# Shaping a Minibinder to an Anti-Anti-Sigma Factor

The surface covered by the binder ran from a helix of the target, across a loop, and onto a neighbouring strand. It offered a patch of nonpolar side chains bordered by glutamates and glutamines. The target was an anti-anti-sigma regulatory factor from Bacillaceae, and its partner was a minibinder of 63 residues. However plausible they seem, all structures and binding effects described here were computed, not measured.

Target sequence: MVPITKGIAILPLIGEVDTERATLLLEETLKKANELKLSHLLFDLSGVMIVDTMVAHQIFKIVDALGLLGVKTILIGIRPEVAQTMIQLGIDFSKITIEANLEQALLGLNLTIDTLG

Starting binder sequence: SNARTNFYIVQLLIEELKKFLGKGSDDDEEEVEKYIEKNVENLKKYGPPGAAEEYLKIAKEIL

This is the structural model for those sequences.
């Protein structure tokens, strides 16, 4: 998890995410979000090529848990193949915020490269 | 933000439709219709409001 500015961080998901790693990710993400006092967390899925049922539901468990802590999440970098799989698995996209990339997510938060300086 | 999620999800699924059409560009209209209908059904169930209608509109323009 990488801080961007006060209250905002990005979490790149790199490599294969199996059930065991997804569980550890949930615990560590909640801990770090509380330590950094985040208002927003950006999940970067650009490195995720394949999503199965367990991984998809674990991601949404993290999103829901962060929401209970007052942390708003934004998913970025979702590949078309991953989006197709997630909707087929019954992931409810009406309850999450998705942006194309980091730049678009920051614009949605009224941030630009200039305002991060 | 639901409006931006609606737009982006539809764009992603349209990219997958284009890949599907590129693989089976023969005259199998029934297979294409079933693929599109399945995505519309999933978007009605799990997509943001209006996503299914937007997807169908763009899919018809591609065909």
């Amino acid at each position: 998890m990488v801080p961007i500015t006060k209250g905002i961080a990005i979490l790149p998901l790199i490599g294969e995410v199996d059930t065991e790693r997804a569980t550890l990710l949930l615990e560590e993400t909640l801990k770090k979000a509380n330590e950094l006092k985040l208002s927003h967390l950006l999940f970067d899925l650009s490195g995720v090529m394949i999503v199965d049922t367990m991984v998809a539901h674990q991601i949404f468990k993290i999103v829901d848990a962060l929401g209970l802590l007052g942390v708003k999440t934004i998913l970025i970098g979702i590949r078309p193949e991953v989006a197709q799989t997630m909707i087929q698995l019954g992931i409810d996209f009406s309850k999450i915020t998705i942006e194309a990339n980091l730049e678009q997510a920051l614009l949605g938060l009224n941030l630009t490269i200039d305002t991060l300086g | 933000s639901n409006a931006r999620t609606n737009f982006y999800i539809v764009q992603l699924l349209i990219e997958e439709l284009k890949k599907f059409l590129g693989k089976g560009s023969d005259d199998d209209e029934e297979e294409v219709e079933k693929y599109i209908e399945k995505n519309v059904e999933n978007l009605k169930k799990y997509g943001p409001p209006g996503a299914a209608e937007e997807y169908l509109k763009i899919a018809k323009e591609i065909l």

In the starting model, the binder's first helix laid Tyr8, Ile9, Leu12 and Leu13 across a target surface that included Pro80, Ile87, Phe93 and Ile98. Binder Arg4 and Lys19 formed salt bridges with target Glu99 and Glu81, respectively, while the second helix and the following loop reached from target Gln84 to Ser94. Each round altered the best design so far, called the template, and was judged against it.

## The helical face and its surroundings

Round 1 engineered p.Tyr8Gly/p.Leu13Tyr/p.Pro48Leu into the starting design and was predicted to loosen binding greatly. Binder Tyr8 had covered target Ile98, Glu99 and Ala100, Leu13 had met Gln84 and Ile87, and Pro48 had rested on Phe93 and Ser94. The variant could not be placed reliably on the target. With three contact sites disturbed together, no single change could be blamed.

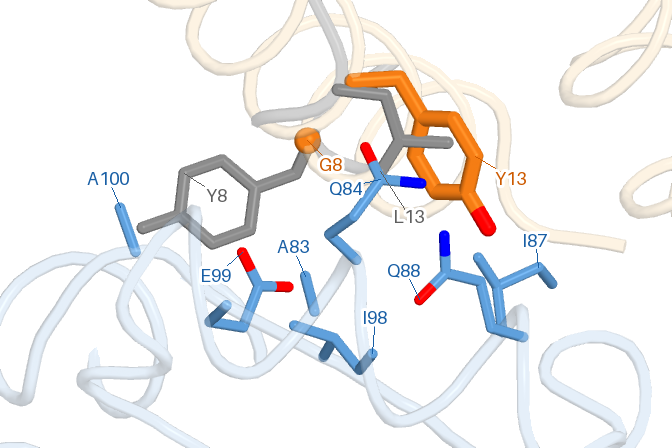
The changes p.Tyr8Gly/p.Leu13Tyr are overlaid on the earlier pose near target Gln84, Ile87 and Ile98, with old side chains gray, new ones orange and target residues blue. Each close-up shows one of several predicted models, with close polar atoms joined by dashes; the text follows the consensus of the predictions, so the two can differ.

In round 2, p.Ile9Leu made the binder superior to the template in predicted binding. Isoleucine had touched target Phe93 and Ile98, whereas leucine kept only Phe93, and binder Leu43 lost its contact with target Ile87. The contacts therefore did not explain the gain, although leucine, unbranched at its beta carbon, generally suits a helix better. This variant became the template.

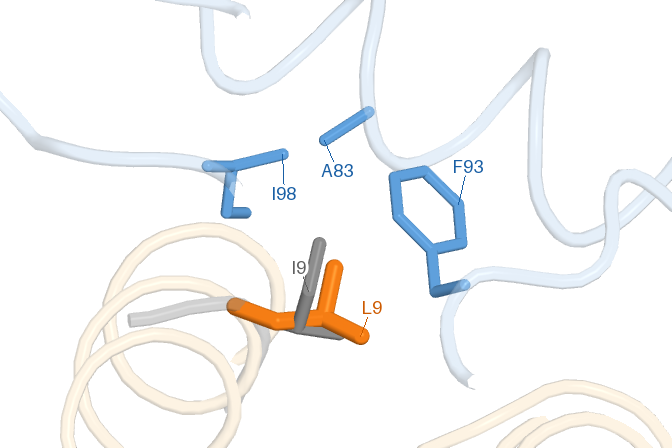
The change p.Ile9Leu is shown beside target Ala83, Phe93 and Ile98.

Following p.Ala3Ser/p.Leu17Phe/p.Asn42Tyr in round 3, the modelled complex was more stable. Binder positions 3 and 17 made no lasting contact with the target before or after. Asn42 had only grazed target Ile87 and Gln88, but the broader tyrosine ring lay against both. Elsewhere, binder Leu9 regained target Ile98, Leu43 regained Ile87, and Leu13 reached Ala83. Tyr42 was the most visible candidate for the gain, though its effect was never isolated. All three changes passed into the template.

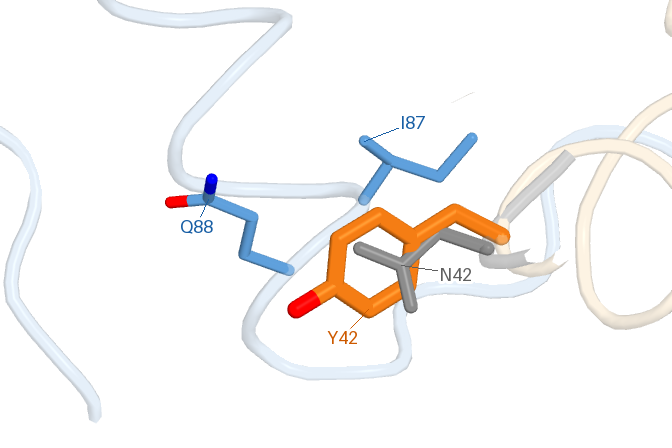
The change p.Asn42Tyr is shown beside target Ile87 and Gln88.

Introduced in round 4, p.Ser25Pro roughly preserved predicted binding. Neither residue at this binder loop position engaged the target, which probably explained the tolerance. The template kept its serine.

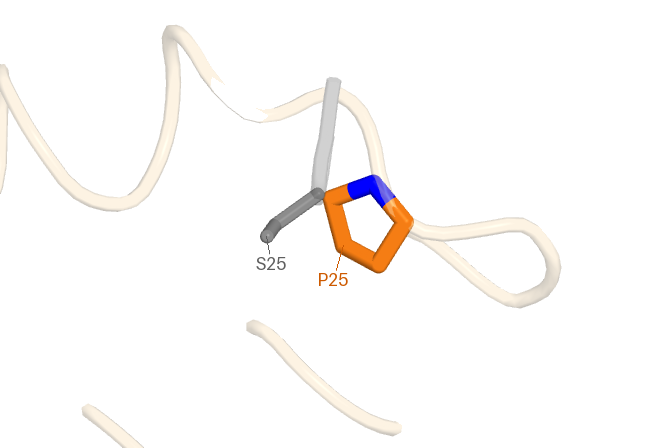
The change p.Ser25Pro is shown with no target residue near enough to draw.

## The second helix and the amino terminus

In round 5, p.Leu43Trp was expected to make the binder far inferior to the template. Leu43, in the second helix, had sat against target Ile87, and with tryptophan no dependable bound arrangement emerged. The bulky indole may not have fitted the space that leucine occupied.

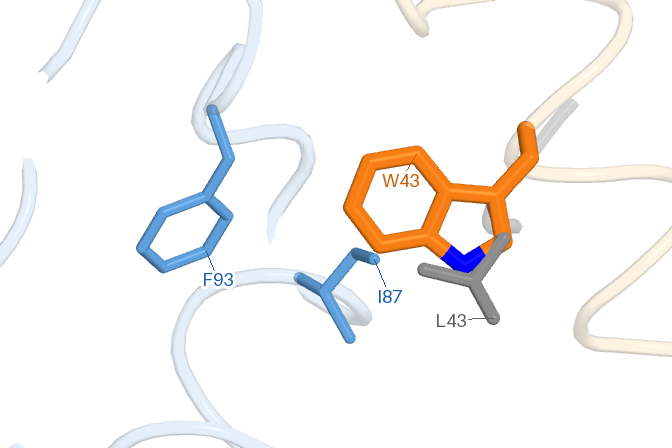
The change p.Leu43Trp is overlaid on the earlier pose near target Ile87 and Phe93.

After p.Asn2Pro in round 6, the computed complex was much less stable. Binder Asn2 had no persistent target contact, so lost contacts could not explain why the variant's placement became uncertain. Asparagine often caps the start of a helix, and proline may have altered how the first helix began.

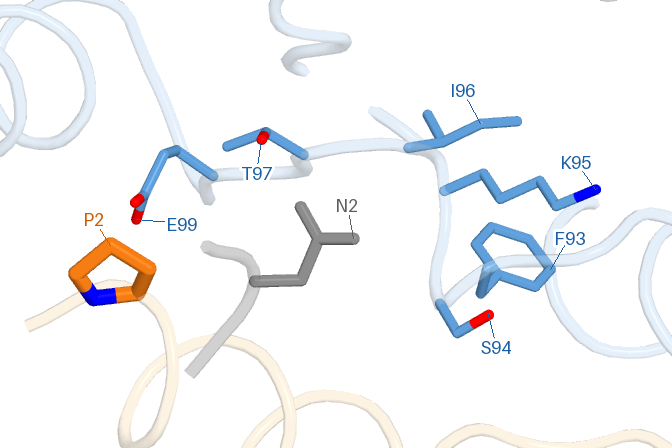
The change p.Asn2Pro is overlaid on the earlier pose near target Phe93 to Thr97 and Glu99.

Built into the template in round 7, p.Arg4Ala/p.Tyr42Asp/p.Gly47Asn sharply weakened predicted binding. Binder Arg4 had paired with target Glu99 and hydrogen-bonded to the backbone of Gln104. Tyr42 had covered target Ile87 and Gln88, and the loop residue Gly47 had skimmed Phe93 and Ser94. No trustworthy pose remained. The missing salt bridge, a carboxylate beside nonpolar Ile87, or a less pliable loop could each have contributed.

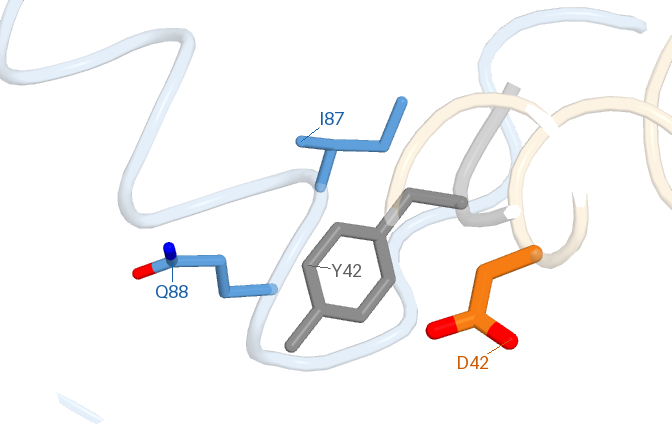
The change p.Tyr42Asp is overlaid on the earlier pose near target Ile87 and Gln88.

## Along the target helix and its adjoining loop

In round 8, p.Leu12Ala/p.Glu16Arg/p.Tyr42Leu left the binder far below the template in predicted binding. Binder Leu12 had nestled against target Ile78, Pro80 and Ala83. Glu16 had lain along target Pro80, Glu81 and Gln84, with a hydrogen bond to the Glu81 backbone. The variant found no convincing position. Alanine offered less nonpolar surface, arginine reversed a charge, and leucine replaced the ring over target Ile87 and Gln88, but their effects could not be separated.

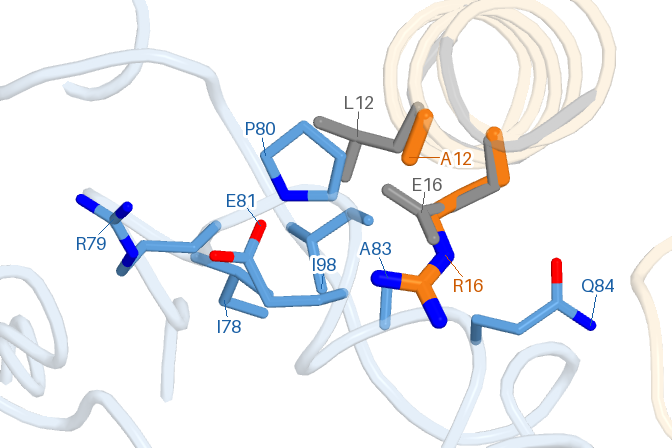
The changes p.Leu12Ala/p.Glu16Arg are overlaid on the earlier pose near target Ile78, Pro80, Glu81 and Gln84.

Following p.Arg4Thr/p.Leu12Tyr/p.Tyr46Asn in round 9, the complex was predicted to be far less stable. Binder Tyr46 had leaned on target Ile87 and Gly90 while its backbone hydrogen-bonded to that of Phe93. The new geometry was unresolved. Plausibly, asparagine was too small to replace that ring, tyrosine crowded the Leu12 site, or the loss of the Arg4 salt bridge mattered.

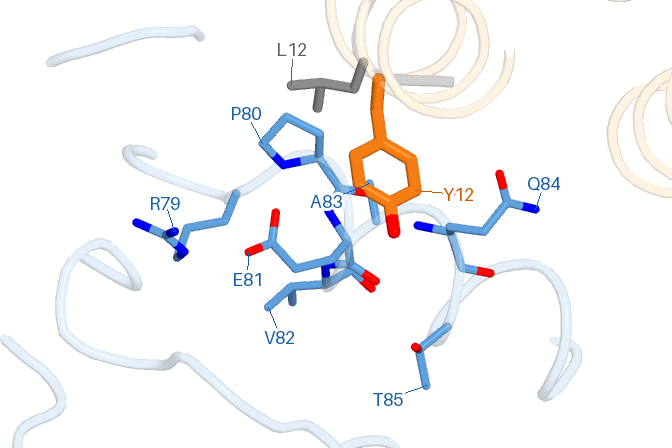
The change p.Leu12Tyr is overlaid on the earlier pose near target Arg79 to Thr85.

Engineered alone in round 10, p.Tyr46His greatly loosened modelled binding. No reliable complex replaced the one in which Tyr46 had met target Ile87, Gly90 and Phe93. Histidine could in principle make the same backbone hydrogen bond, so the result suggested a need for the larger, more hydrophobic tyrosine ring.

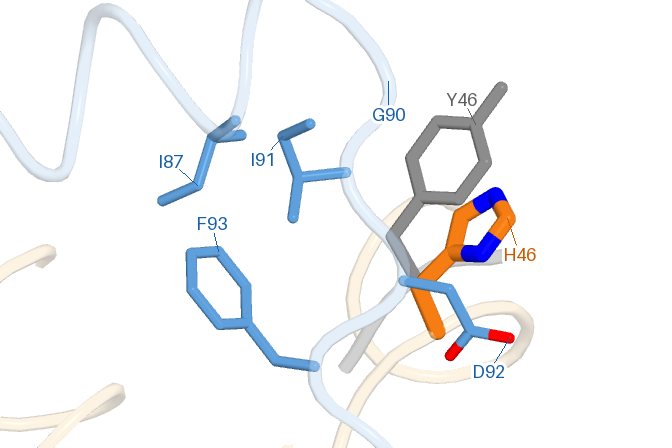
The change p.Tyr46His is shown with target Ile87, Gly90 and Phe93.

## Around target Phe93 and Ile98

In round 11, the reversion p.Leu9Ile made the binder inferior to the template in predicted affinity. Both side chains contacted target Phe93 and Ile98, but with isoleucine, binder Leu13 lost target Ala83. This agreed with round 2 and suggested that side-chain shape here influenced how the helix settled. Leu9 stayed.

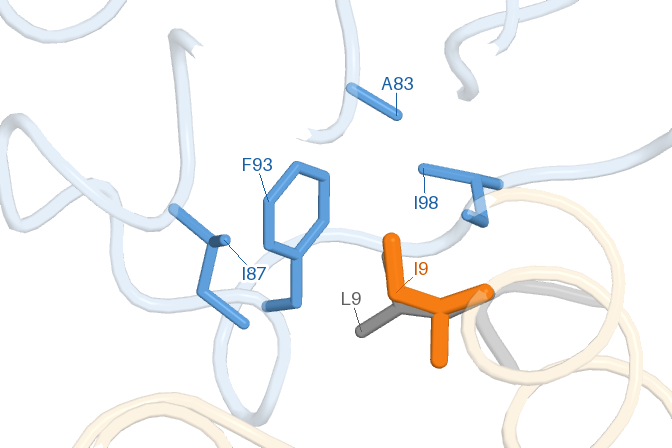
The change p.Leu9Ile is shown with target Ala83, Ile87, Phe93 and Ile98.

With p.Thr5Leu in round 12, the modelled complex became much less stable. Binder Thr5, in the first helix, had lightly brushed target Phe93, Ile96, Thr97 and Ile98. Leucine held no consistent contact, and binder Pro48 lost target Ser94. The site apparently suited a small polar residue better than a larger nonpolar one.

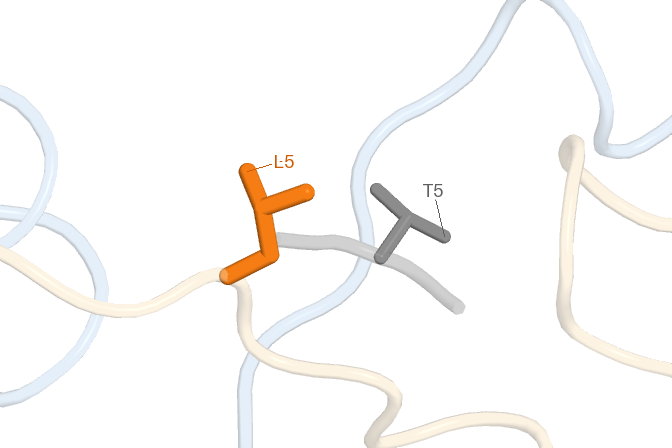
The change p.Thr5Leu is shown with the old binder overlaid on the new pose and no target residue near enough to draw.

Placed in the template in round 13, p.Pro48Ala markedly weakened predicted binding. The proline ring had rested on target Phe93 and Ser94, whereas alanine kept hold of neither. Binder Tyr46 gained a contact with target Asp92, but Leu13 lost Ala83. Proline probably supplied both a packing surface and a constraint on the binder's loop.

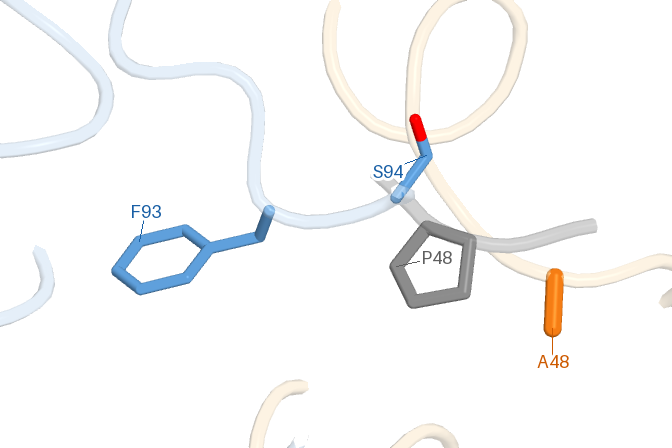
The change p.Pro48Ala is shown beside target Phe93 and Ser94.

## Around target Pro80 and Gln84

In round 14, p.Thr5Ile/p.Glu16Lys/p.Tyr46His was predicted to give a far poorer binder than the template. The changes affected the light contacts of Thr5 near target Ile98, the hydrogen bond from Glu16 to target Glu81, and the packing of Tyr46 on target Ile87. No credible pose resulted. Since p.Tyr46His had been very damaging alone, little could be inferred about its companions.

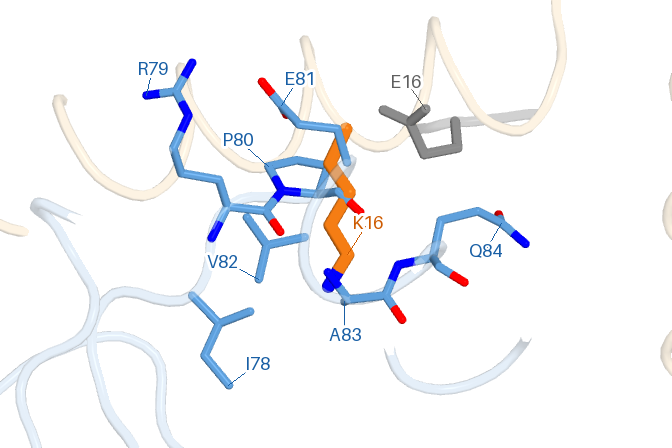
The change p.Glu16Lys is overlaid on the earlier pose near target Pro80, Glu81 and Gln84.

Following p.Leu13Ala in round 15, the computed complex was far less stable. Binder Leu13 had spanned Ala83, Gln84 and Ile87 on the target helix, and the alanine variant had no well-defined placement. A lone methyl group presumably left a gap in the middle of the interface.

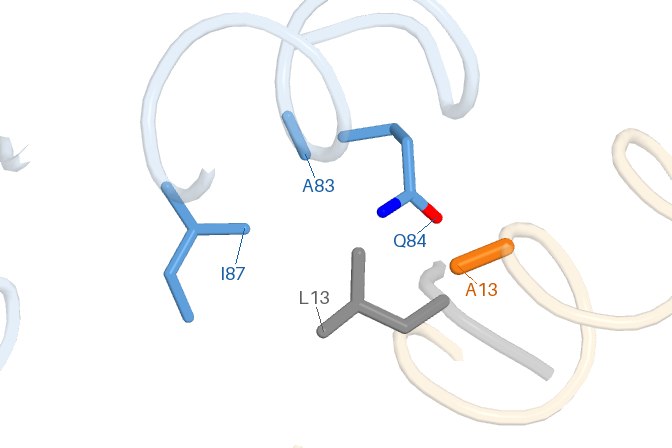
The change p.Leu13Ala is overlaid on the earlier pose near target Ala83, Gln84 and Ile87.

Engineered together in round 16, p.Leu9Ile/p.Leu12Ala/p.Glu16Leu severely loosened predicted binding. The bound arrangement was again uncertain. Besides repeating the unfavourable reversion near target Phe93 and Ile98, the variant shortened the side chain facing Ile78, Pro80 and Ala83 and removed the carboxylate that had bonded to the Glu81 backbone. These costs may have accumulated.

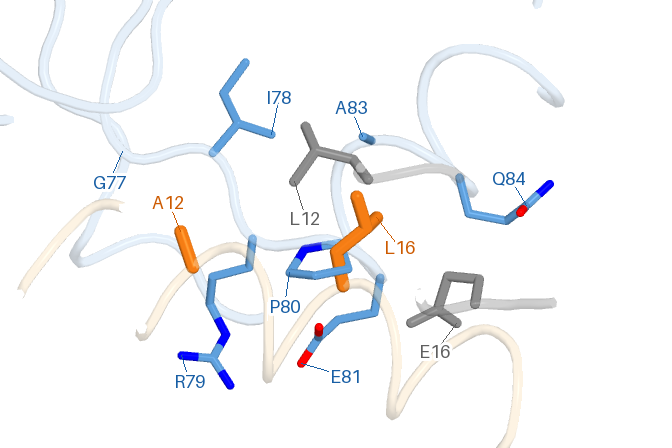
The changes p.Leu12Ala/p.Glu16Leu are overlaid on the earlier pose near target Ile78, Pro80, Glu81 and Ala83.

In round 17, p.Glu16Ala made the binder far inferior to the template in expected binding. Alanine removed a negative charge close to target Glu81, but it also gave up the backbone hydrogen bond and scarcely reached Pro80 and Gln84. Binder Leu13 lost target Ala83, and both Leu43 and Tyr46 lost Ile87. The packing and hydrogen bond of glutamate seemed to outweigh any repulsion between like charges.

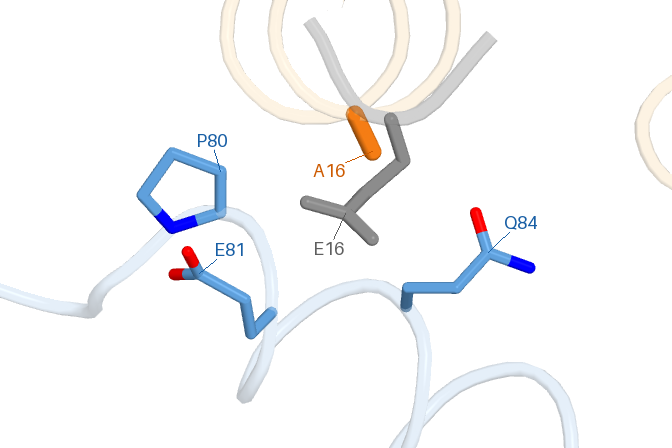
The change p.Glu16Ala is shown beside target Pro80, Glu81 and Gln84.

## The interface as a whole

The best design was the template established in round 3, carrying p.Ala3Ser/p.Ile9Leu/p.Leu17Phe/p.Asn42Tyr. It was predicted to be far better than the starting binder, and its interface was modelled with confidence.

Final binder sequence: SNSRTNFYLVQLLIEEFKKFLGKGSDDDEEEVEKYIEKNVEYLKKYGPPGAAEEYLKIAKEIL

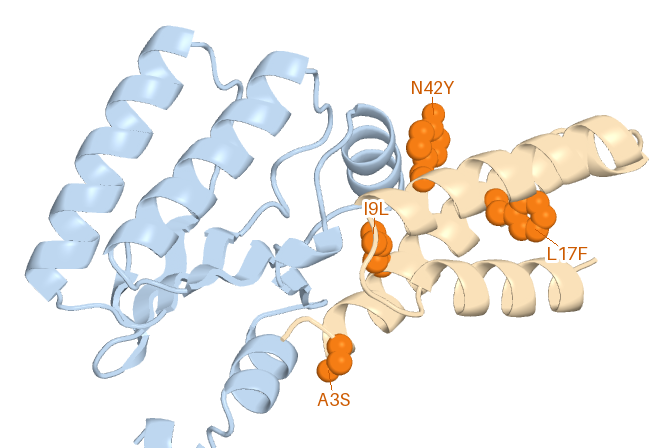
The whole final complex is shown with the target pale blue, the binder pale orange and the side chains that differ from the start as orange spheres.

The predictions favoured a nonpolar stripe on the binder's first helix, with leucine rather than isoleucine at position 9 against target Phe93 and Ile98, and leucine at position 13 against Ala83, Gln84 and Ile87. Binder Tyr8 and Leu12 extended the stripe and Arg4 paired with target Glu99, although these three were altered only alongside other residues. Glutamate was preferred at binder position 16 despite the nearby target Glu81. The contacts of binder Glu15, Lys19 and Asn39 went untested.

On the second helix, the models favoured surrounding target Ile87 with Leu43, Tyr46 and probably Tyr42, followed by Pro48 against target Phe93 and Ser94. They disfavoured leucine at binder position 5, tryptophan at 43, histidine at 46, proline at 2, and alanine at 13, 16 or 48. Overall, this surface was predicted to prefer side chains closely matched to the available space, with neither added bulk at snug sites nor trimming of the residues that covered it.